The target was a KH domain of rat far upstream element-binding protein 2.

Target sequence: GGEMTFSIPTHKCGLVIGRGGENVKAINQQTGAFVEISRQLPPNGDPNFKLFVIRGSPQQIDHAKQLI

Starting antibody Fv, with heavy (HC) and light (LC) chains each numbered sequentially: VH: EVQLVESGGGLVQPGGSLRLSCAASGYTFSDYAMNWVRQAPGKGLEWVGRIIPQYRFDQYSGKFKGRFTISADTSKNTAYLQMNSLRAEDTAVYYCARLPTGDDDDSDVWGQGTLVTVSS VL: DIQMTQSPSSLSASVGDRVTITCRSSQSLLDSDGDNYLEWYQQKPGKAPKLLIYKASNLQSGVPSRFSGSGSGTDFTLTISSLQPEDFATYYCFQHVTDVGTFGQGTKVEIK

Computed backbone of the complex, before any changes:
């Protein structure tokens, strides 16, 4: 498996994740990937962004990116 | 069977810091959002924020952003509320709670609450 | 944050009365999925809150049928059809249509 990181504006994170995580849970179940927020800080510690990590095979990562 | 137990409350001076813990049992901790809700003596309920532990996604009421930090340790089934630069108006009972979400729309589990008193 | 305003702030009532509490939000609580993300809670002194109604109109398991919720969008109502002695409490609405939740200021229902 591999991983990819990407930034999402903090105010859009709720739309990606869902109120209780249901959107990301559905993405993980549908694709086989594992999506989560990275422990790494965003560039320059910018509080307006969160870093997301997608782990999986290249196909799983691509599929998860498309659903996001 | 689902239980939430807060701890770590107590007396602290203004400007001080305190970390509250919420120990969870009886369910898969990482799958559900954990909320912190406070209530000053004689006052109404105030939502502080929440974390979705599996994704480490923390969210806050604008009033508390910058002073309070919510975190979780999934290996210990425990959520935390780190409170810094405490003021007298932060005196309250602090609850952790599993509240309704999109796919768990009737969740209603609260801890007993832990009292934080900020006084000189 | 979405503002939540309850009316009245307090009321006095007798056992058997019909009680109506309203909650108004500064933004719509109706999501694109067709649900209103608004709960009603009951709280008695010294106790944690208890969920009565979820998604505006759904009665929580174990809550008596005299409680009902109605409304959509920005205006919501909790109704107690025949007030009982155990219903003297403070009631809160709560929204979570966005990623930041908000409680109303509460409505205290007192014995007349």
């Amino acid at each position: 498996g591999g991983e990819m990181t990407f930034s999402i504006p903090t105010h859009k994170c709720g739309l990606v994740i869902g109120r209780g995580g249901e959107n990301v849970k559905a993405i993980n179940q549908q694709t086989g990937a594992f999506v989560e927020i990275s422990r790494q800080l965003p560039p320059n510690g910018d509080p307006n962004f969160k870093l997301f990590v997608i782990r999986g095979s290249p196909q799983q990562i691509d599929h998860a990116k498309q659903l996001i | 069977e689902v239980q939430l137990v807060e701890s770590g409350g107590g007396l602290v001076q203004p400007g001080g810091s305190l970390r509250l813990s919420c120990a969870a049992s009886g369910y898969t901790f990482s799958d559900y959002a954990m909320n912190w809700v406070r209530q000053a003596p004689g006052k109404g309920l105030e939502w502080v924020g929440r974390i979705i532990p599996q994704y480490r996604f923390d969210q806050y009421s604008g009033k508390f952003k910058g002073r309070f930090t919510i975190s979780a340790d999934t290996s210990k089934n425990t959520a935390y509320l780190q409170m810094n630069s405490l003021r007298a108006e932060d005196t309250a009972v602090y609850y952790c709670a599993r509240l309704p979400t999109g796919d768990d729309d009737d969740s209603d589990v609260w801890g007993q609450g832990t009292l934080v008193t900020v006084s000189s | 944050d979405i503002q939540m305003t309850q009316s009245p702030s307090s009321l006095s009532a007798s056992v058997g009365d019909r009680v109506t509490i309203t909650c108004r939000s500064s933004q719509s609580l109706l999501d694109s999925d067709g649900d209103n993300y608004l709960e009603w809670y009951q709280q008695k002194p010294g106790k944690a809150p208890k969920l009565l109604i979820y998604k505006a109109s759904n009665l929580q398991s174990g809550v008596p049928s005299r409680f009902s919720g109605s409304g959509s969008g920005t205006d919501f109502t909790l109704t107690i059809s025949s007030l009982q002695p155990e219903d003297f409490a403070t009631y809160y609405c709560f929204q979570h249509v966005t990623d930041v939740g908000t409680f109303g200021q509460g409505t205290k229902v007192e014995i007349k």

All structures and binding outcomes below are computed predictions, not measurements.

## Trial 1: HC 55, 57 and 101

The starting design, the first template, received HC Tyr55→Trp, Phe57→Val and Thr101→Asn. In CDR-H2, Tyr55 had packed against target Gly21, Val24 and Glu36 and made a backbone hydrogen bond with Ile37, while Phe57 covered Cys13, Gly14, Ile17 and Ile37. Thr101, in CDR-H3, had rested on target Gly20.

The variant ranked worse and had no reliable pose. Valine may have underfilled the hydrophobic patch, but no mutation could be singled out.

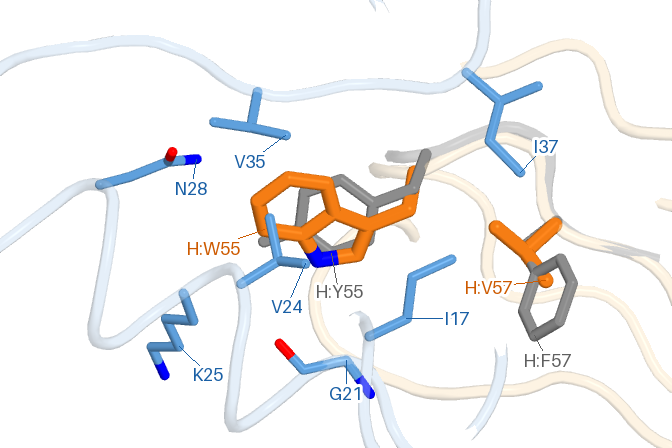
HC Tyr55→Trp and Phe57→Val are overlaid on the template's pose near target Ile17, Val24 and Ile37, with old side chains gray, new ones orange and target residues blue. Only one of the repeated predictions is pictured each time, with dashes for its possible hydrogen bonds; the text goes by what most predictions agree on, which may be fewer bonds.

## Trial 2: HC 56 and 57, LC 31

HC Arg56→Gln and Phe57→Trp were combined with LC Asp31→Gln. Arg56 had salt-bridged target Glu36, hydrogen-bonded to the Ile37 backbone and lain against the like-charged Arg39. Phe57 had covered the patch around target Ile17, and Asp31, in CDR-L1, had paired with target Arg19.

The set was computed to be unfavorable, and its placement was uncertain. Lost charge pairing or an oversized ring might have contributed.

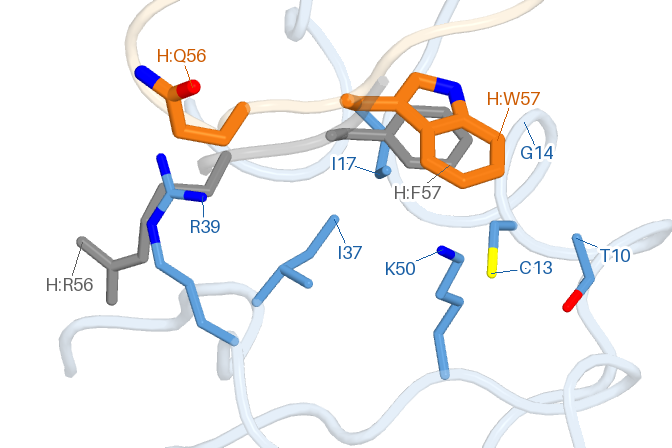
HC Arg56→Gln and Phe57→Trp are shown with target Cys13, Ile17, Ile37 and Arg39.

## Trial 3: HC 55, 56 and 103

The mutations were HC Tyr55→Val, Arg56→Tyr and Asp103→Arg. Tyr55 had lain against target Val24, and Arg56 between Glu36 and Arg39. Asp103, in CDR-H3, had pressed against the similarly negative target Glu22.

This design ranked better and became the template. Val55 kept the backbone bond and packed on target Ile17, Val24 and Glu36, Tyr56 lay against Arg39, and Arg103 salt-bridged Glu22. Elsewhere, HC Asp31 and Gln54 reached target Lys25, and HC Asp58 gained a backbone hydrogen bond with target Lys50. Relief of like-charge repulsion plausibly helped, though no mutation was isolated.

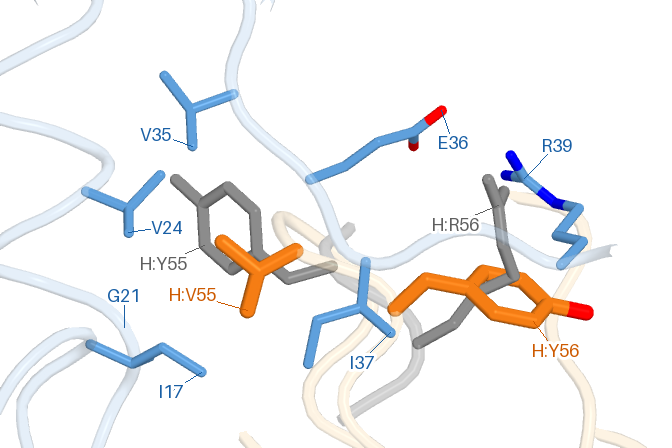
HC Tyr55→Val and Arg56→Tyr appear beside target Ile17, Val24, Glu36 and Arg39.

## Trial 4: LC 37

LC Tyr37→Asp replaced a CDR-L1 residue that had packed against and hydrogen-bonded to target Arg19.

It was computed to be unfavorable. Asp37 salt-bridged Arg19 and HC Thr101 gained a backbone hydrogen bond to it, but those from LC His96 and Val97 disappeared. The ring probably positioned the arginine in a way that charge alone could not.

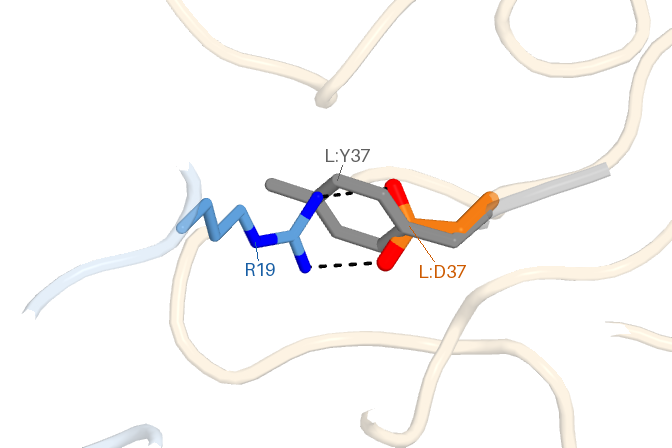
LC Tyr37→Asp is drawn with target Arg19.

## Trial 5: HC 52 and 57, LC 97

HC Ile52→His and Phe57→Leu accompanied LC Val97→Tyr. Ile52, in CDR-H2, had touched target Gly20, and Phe57 had contacted Cys13, Ile17, Ile37 and Lys50. The backbone of Val97, in CDR-L3, had hydrogen-bonded to target Arg19.

The result ranked far worse, with no dependable binding mode. Leucine may have covered the patch less fully, although the other mutations could equally have been responsible.

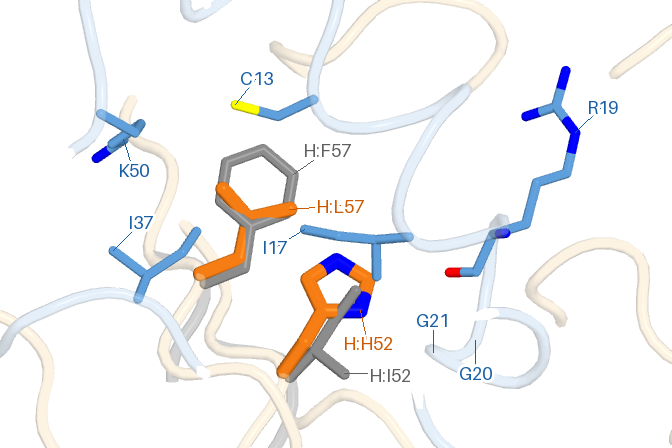
HC Ile52→His and Phe57→Leu are overlaid on the template's pose near target Ile17, Gly20 and Ile37.

## Trial 6: HC 52 and 101, LC 97

This trial made HC Ile52→Phe, HC Thr101→Tyr and LC Val97→Lys. The original residues all met one target loop: Ile52 at Gly20, Thr101 at Arg19 and Gly20, and Val97 at Arg19.

The combination was computed to be strongly unfavorable and could not be placed reliably. Glycine allows a close approach, so added rings may have crowded the loop, and lysine may have repelled Arg19.

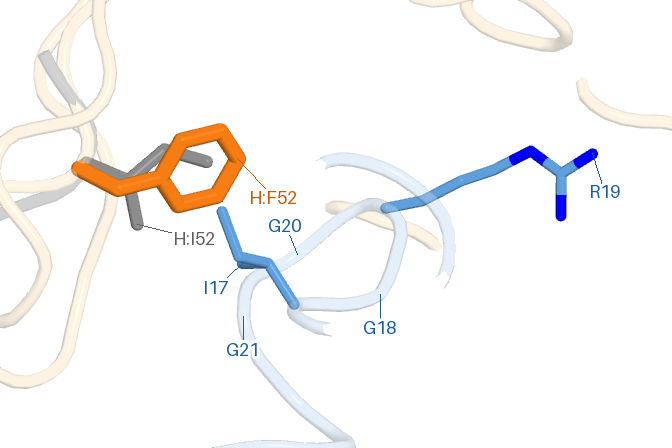
HC Ile52→Phe is shown by the target segment from Ile17 to Gly21.

## Trial 7: HC 58, LC 97 and 99

HC Asp58→Arg was joined by LC Val97→Trp and Asp99→Asn. Asp58, in CDR-H2, had held target Lys50 through a salt bridge and a backbone hydrogen bond. Val97 had bonded to target Arg19, while Asp99 only grazed Thr10 and Gly14.

The variant ranked far worse, without a trustworthy pose. Placing a positive charge opposite Lys50 was a plausible, unproven cause.

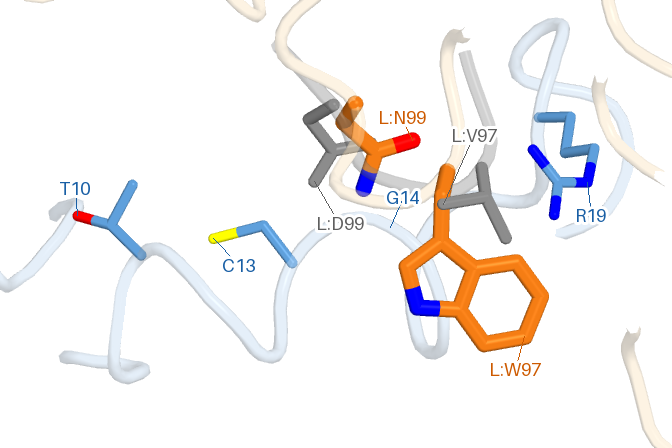
LC Val97→Trp and Asp99→Asn are overlaid on the template's pose near target Thr10, Gly14 and Arg19.

## Trial 8: LC 31

LC Asp31→Tyr exchanged the carboxylate that had paired with target Arg19 for an aromatic ring.

The ranking was essentially unchanged, and the template stayed. Tyr31 packed on Arg19, which gained hydrogen bonds from LC His96 and the HC Thr101 backbone. These contacts apparently offset the lost salt bridge.

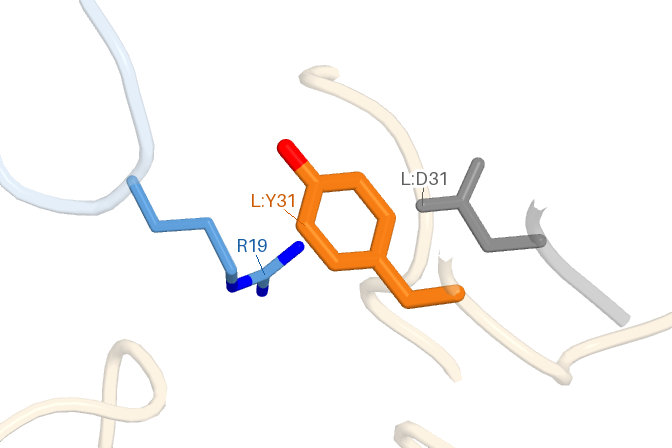
LC Asp31→Tyr appears beside target Arg19.

## Trial 9: HC 58

HC Asp58→Trp altered only the salt-bridge partner of target Lys50.

This was computed to be strongly unfavorable, leaving no credible pose. Tryptophan is bulky and uncharged, and either property could have explained the result.

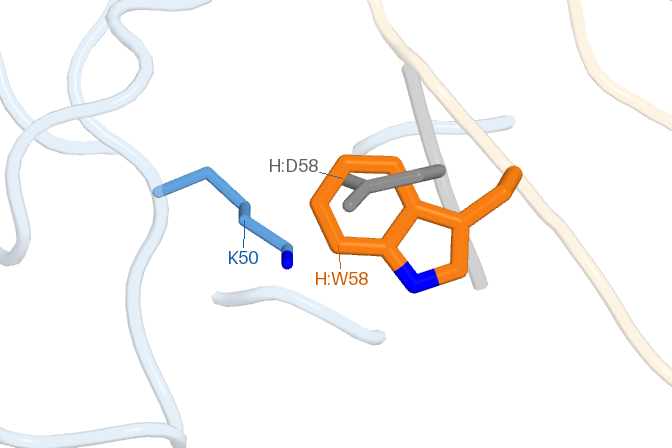
HC Asp58→Trp is drawn with target Lys50.

## Trial 10: HC 55

HC Val55→His changed the residue that had nestled against target Ile17, Val24 and Glu36, its backbone bonded to Ile37.

The design ranked far worse and its pose was unresolved. Since the larger tyrosine had fitted here, size was an unlikely explanation. The polar imidazole may have suited this largely hydrophobic surface poorly.

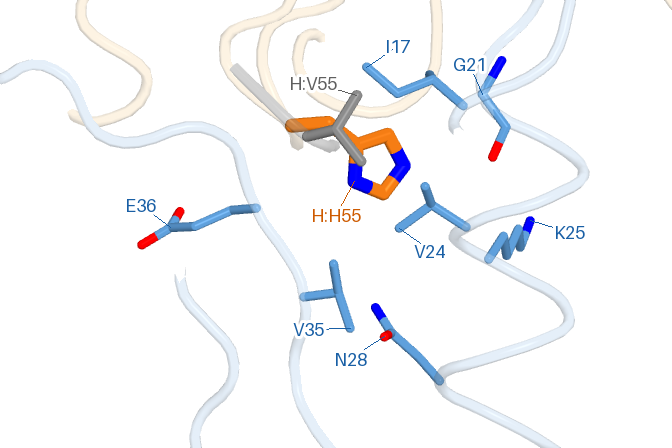
HC Val55→His is shown with target Ile17, Val24 and Glu36.

## Trial 11: HC 54, 55 and 56

HC Gln54→Ile, Val55→Tyr and Tyr56→Gly changed adjacent CDR-H2 residues. They had contacted target Lys25, the Ile17–Val24 surface and Arg39, respectively.

Together they were computed to be unfavorable. Ile54 packed on target Phe34, and Gly56 merely brushed Ile37. Tyr55 kept its Ile37 bond, contacted Gly21, Val24 and Lys25, and hydrogen-bonded to the Lys25 backbone. However, HC Asp31 lost its bridge to target Lys25, HC Phe57 left Lys50, and HC Asp58 lost its backbone bond to Lys50. These losses may have outweighed the gains.

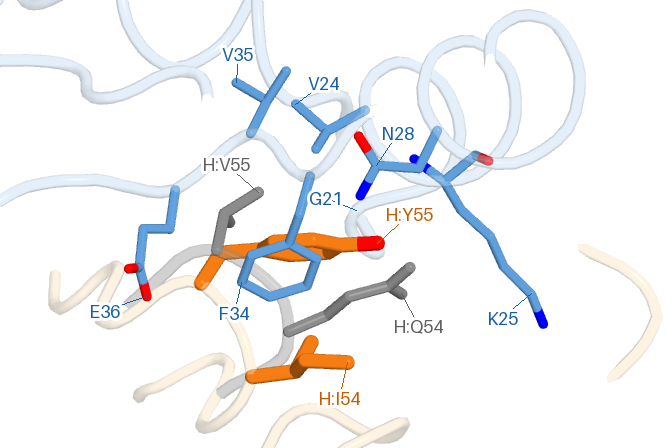
HC Gln54→Ile and Val55→Tyr appear near target Val24, Lys25 and Phe34.

## Trial 12: HC 103

HC Arg103→Lys swapped one basic side chain for another where arginine had salt-bridged target Glu22.

The effect was computed to be neutral, so the template was retained. Lys103 still packed on Glu22 but formed no bridge, suggesting that the bridge itself contributed little.

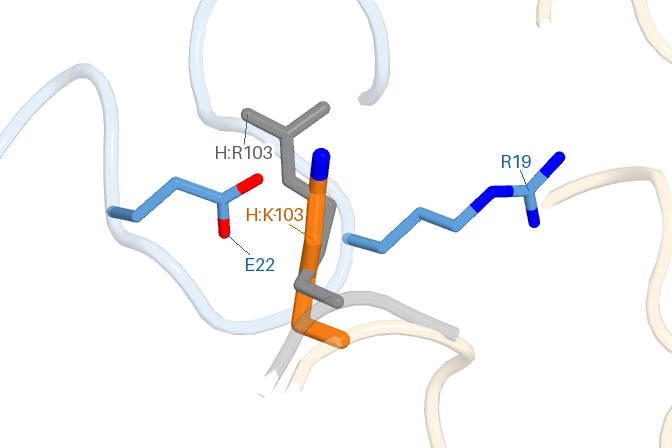
HC Arg103→Lys is drawn with target Arg19 and Glu22.

## Trial 13: HC 56

HC Tyr56→Gly removed the ring that had rested on target Arg39.

It ranked about level with the template and was not kept. Gly56 only skimmed target Ile37, HC Ile52 gained contact with Ile17, and HC Arg103 let go of Glu22. The ring seemed dispensable, which pointed toward the other mutations, or their combination, as the problem in trial 11.

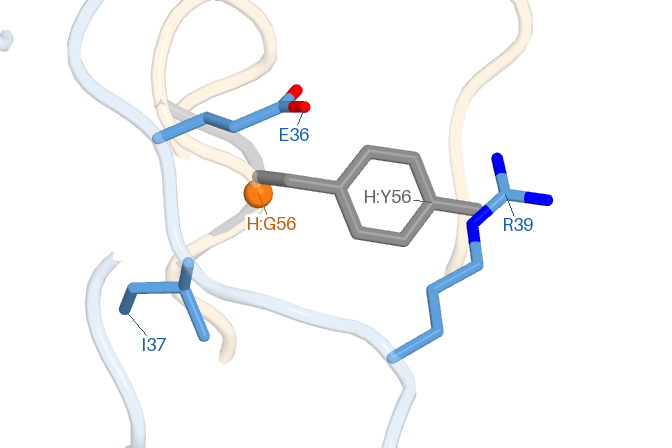
HC Tyr56→Gly is shown with target Glu36, Ile37 and Arg39.

## Trial 14: HC 58

HC Asp58→Phe put a phenyl ring in place of the acid paired with target Lys50.

The variant ranked far worse, with no reliable placement. Like arginine and tryptophan, phenylalanine added bulk and removed negative charge, so the site probably needed a small or acidic residue, perhaps both.

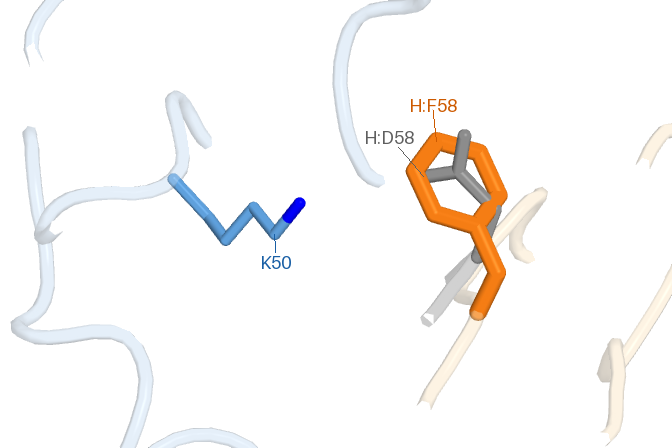
HC Asp58→Phe appears beside target Lys50.

## Trial 15: HC 52 and 55, LC 31

HC Ile52→Ser and Val55→Thr came with LC Asp31→Glu. Ile52 had touched target Gly20, Val55 had packed around Ile17 and Val24, and Asp31 had bridged to Arg19.

The set was computed to be strongly unfavorable and gave no convincing pose. Threonine resembles valine in shape, so added polarity was one possible cause, though the mutations were not separated.

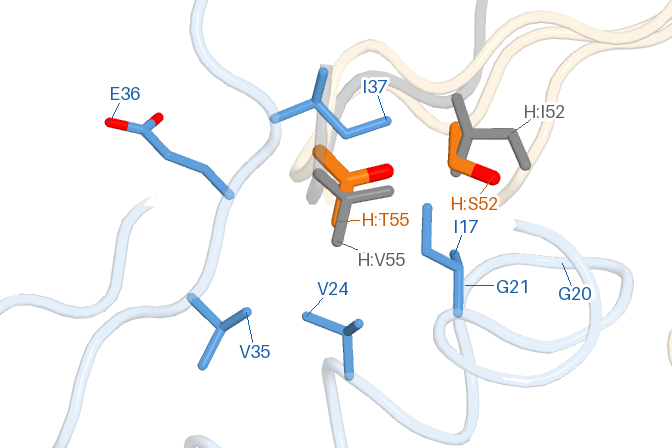
HC Ile52→Ser and Val55→Thr are drawn with target Ile17, Gly20 and Val24.

## Trial 16: LC 97

LC Val97→Leu lengthened a residue whose backbone had bonded to target Arg19.

The ranking hardly moved, and the template remained. Leu97 kept the bond, as expected for a contact made through the main chain.

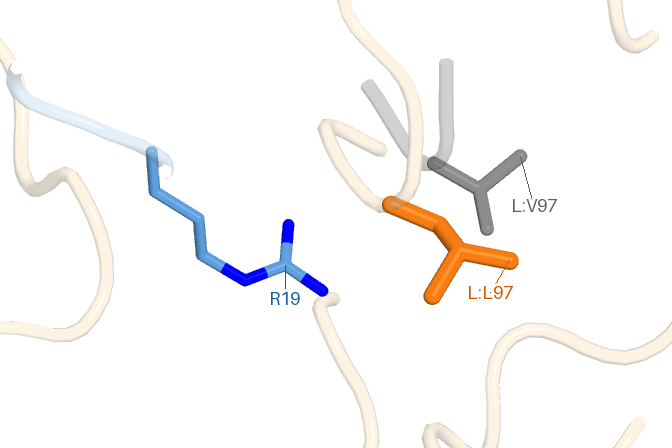
LC Val97→Leu is shown with target Arg19.

## Trial 17: HC 33 and 55, LC 31

The mutations were HC Ala33→Tyr, HC Val55→Tyr and LC Asp31→Tyr. Ala33, in CDR-H1, had made no consistent contact. Val55 had touched target Ile17, Val24 and Glu36, and Asp31 had paired with Arg19.

The combination ranked better and became the template. Tyr33 lightly touched target Ile17 through Gly20, and Tyr55 packed on Val24 and Lys25 while keeping its backbone bond. LC Tyr31 lay against target Arg19, with the extra hydrogen bonds of trial 8. HC Asp31 and Gln54 lost target Lys25, and HC Ile52 lost Gly20. Because LC Tyr31 alone had been neutral, the gain presumably involved the HC mutations, but the contacts did not clearly explain it.

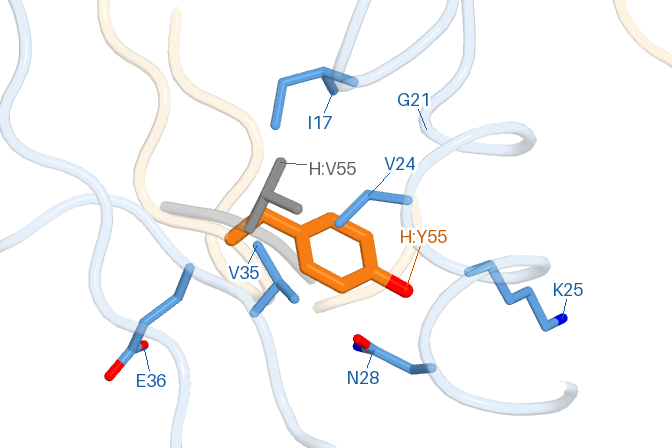
HC Val55→Tyr appears near target Ile17, Val24 and Lys25.

## Trial 18: HC 55

HC Tyr55→Pro replaced the ring that had lain on target Val24 and Lys25, at the position bonded to the Ile37 backbone.

The mutation was computed to be favorable and was kept. Pro55 packed on target Ile17, Val24 and Glu36 and preserved the bond, necessarily through its carbonyl. HC Phe57 lost contact with target Gly14, HC Thr101 its packing on Arg19, and HC Asp58 its backbone bond to Lys50. Proline probably supplied a compact nonpolar surface while stiffening the loop.

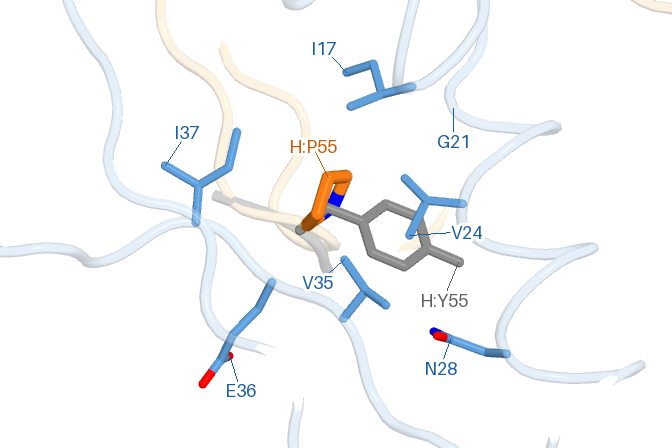
HC Tyr55→Pro is drawn with target Ile17, Val24, Glu36 and Ile37.

## The resulting design

The best design came from trial 18 and ranked far better than the start, with a confidently predicted interface. It carried HC Ala33→Tyr, Tyr55→Pro, Arg56→Tyr and Asp103→Arg, plus LC Asp31→Tyr.

Final sequence: VH: EVQLVESGGGLVQPGGSLRLSCAASGYTFSDYYMNWVRQAPGKGLEWVGRIIPQPYFDQYSGKFKGRFTISADTSKNTAYLQMNSLRAEDTAVYYCARLPTGRDDDSDVWGQGTLVTVSS VL: DIQMTQSPSSLSASVGDRVTITCRSSQSLLYSDGDNYLEWYQQKPGKAPKLLIYKASNLQSGVPSRFSGSGSGTDFTLTISSLQPEDFATYYCFQHVTDVGTFGQGTKVEIK

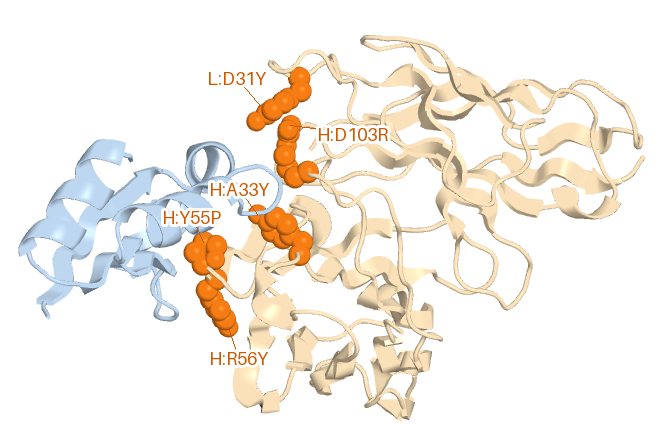
The whole final complex shows the target in pale blue, the binder in pale orange and side chains that differ from the start as orange spheres.

## What the target wants

The predictions favored a CDR-H2 loop fitted to the hydrophobic surface around target Ile17, Val24 and Ile37. At HC 55, proline was preferred, valine and tyrosine were accommodated, and histidine was strongly disfavored. HC Asp58 belonged opposite target Lys50, where bulky replacements consistently ranked far worse. HC Phe57 and Ile52 appeared worth keeping, although they were only changed alongside other residues.

Target Arg19 formed the other anchor. The predictions favored enclosing it with LC Tyr37 and backbone hydrogen bonds from LC 96 and 97, and disfavored trading that ring for an acid. LC 31 accepted aspartate or tyrosine, and LC 97 valine or leucine.

HC 56 tolerated losing its side chain, and HC 103 accepted either arginine or lysine beside target Glu22. Avoiding like charges opposite target Glu22 and Arg39 seemed more useful than securing additional salt bridges.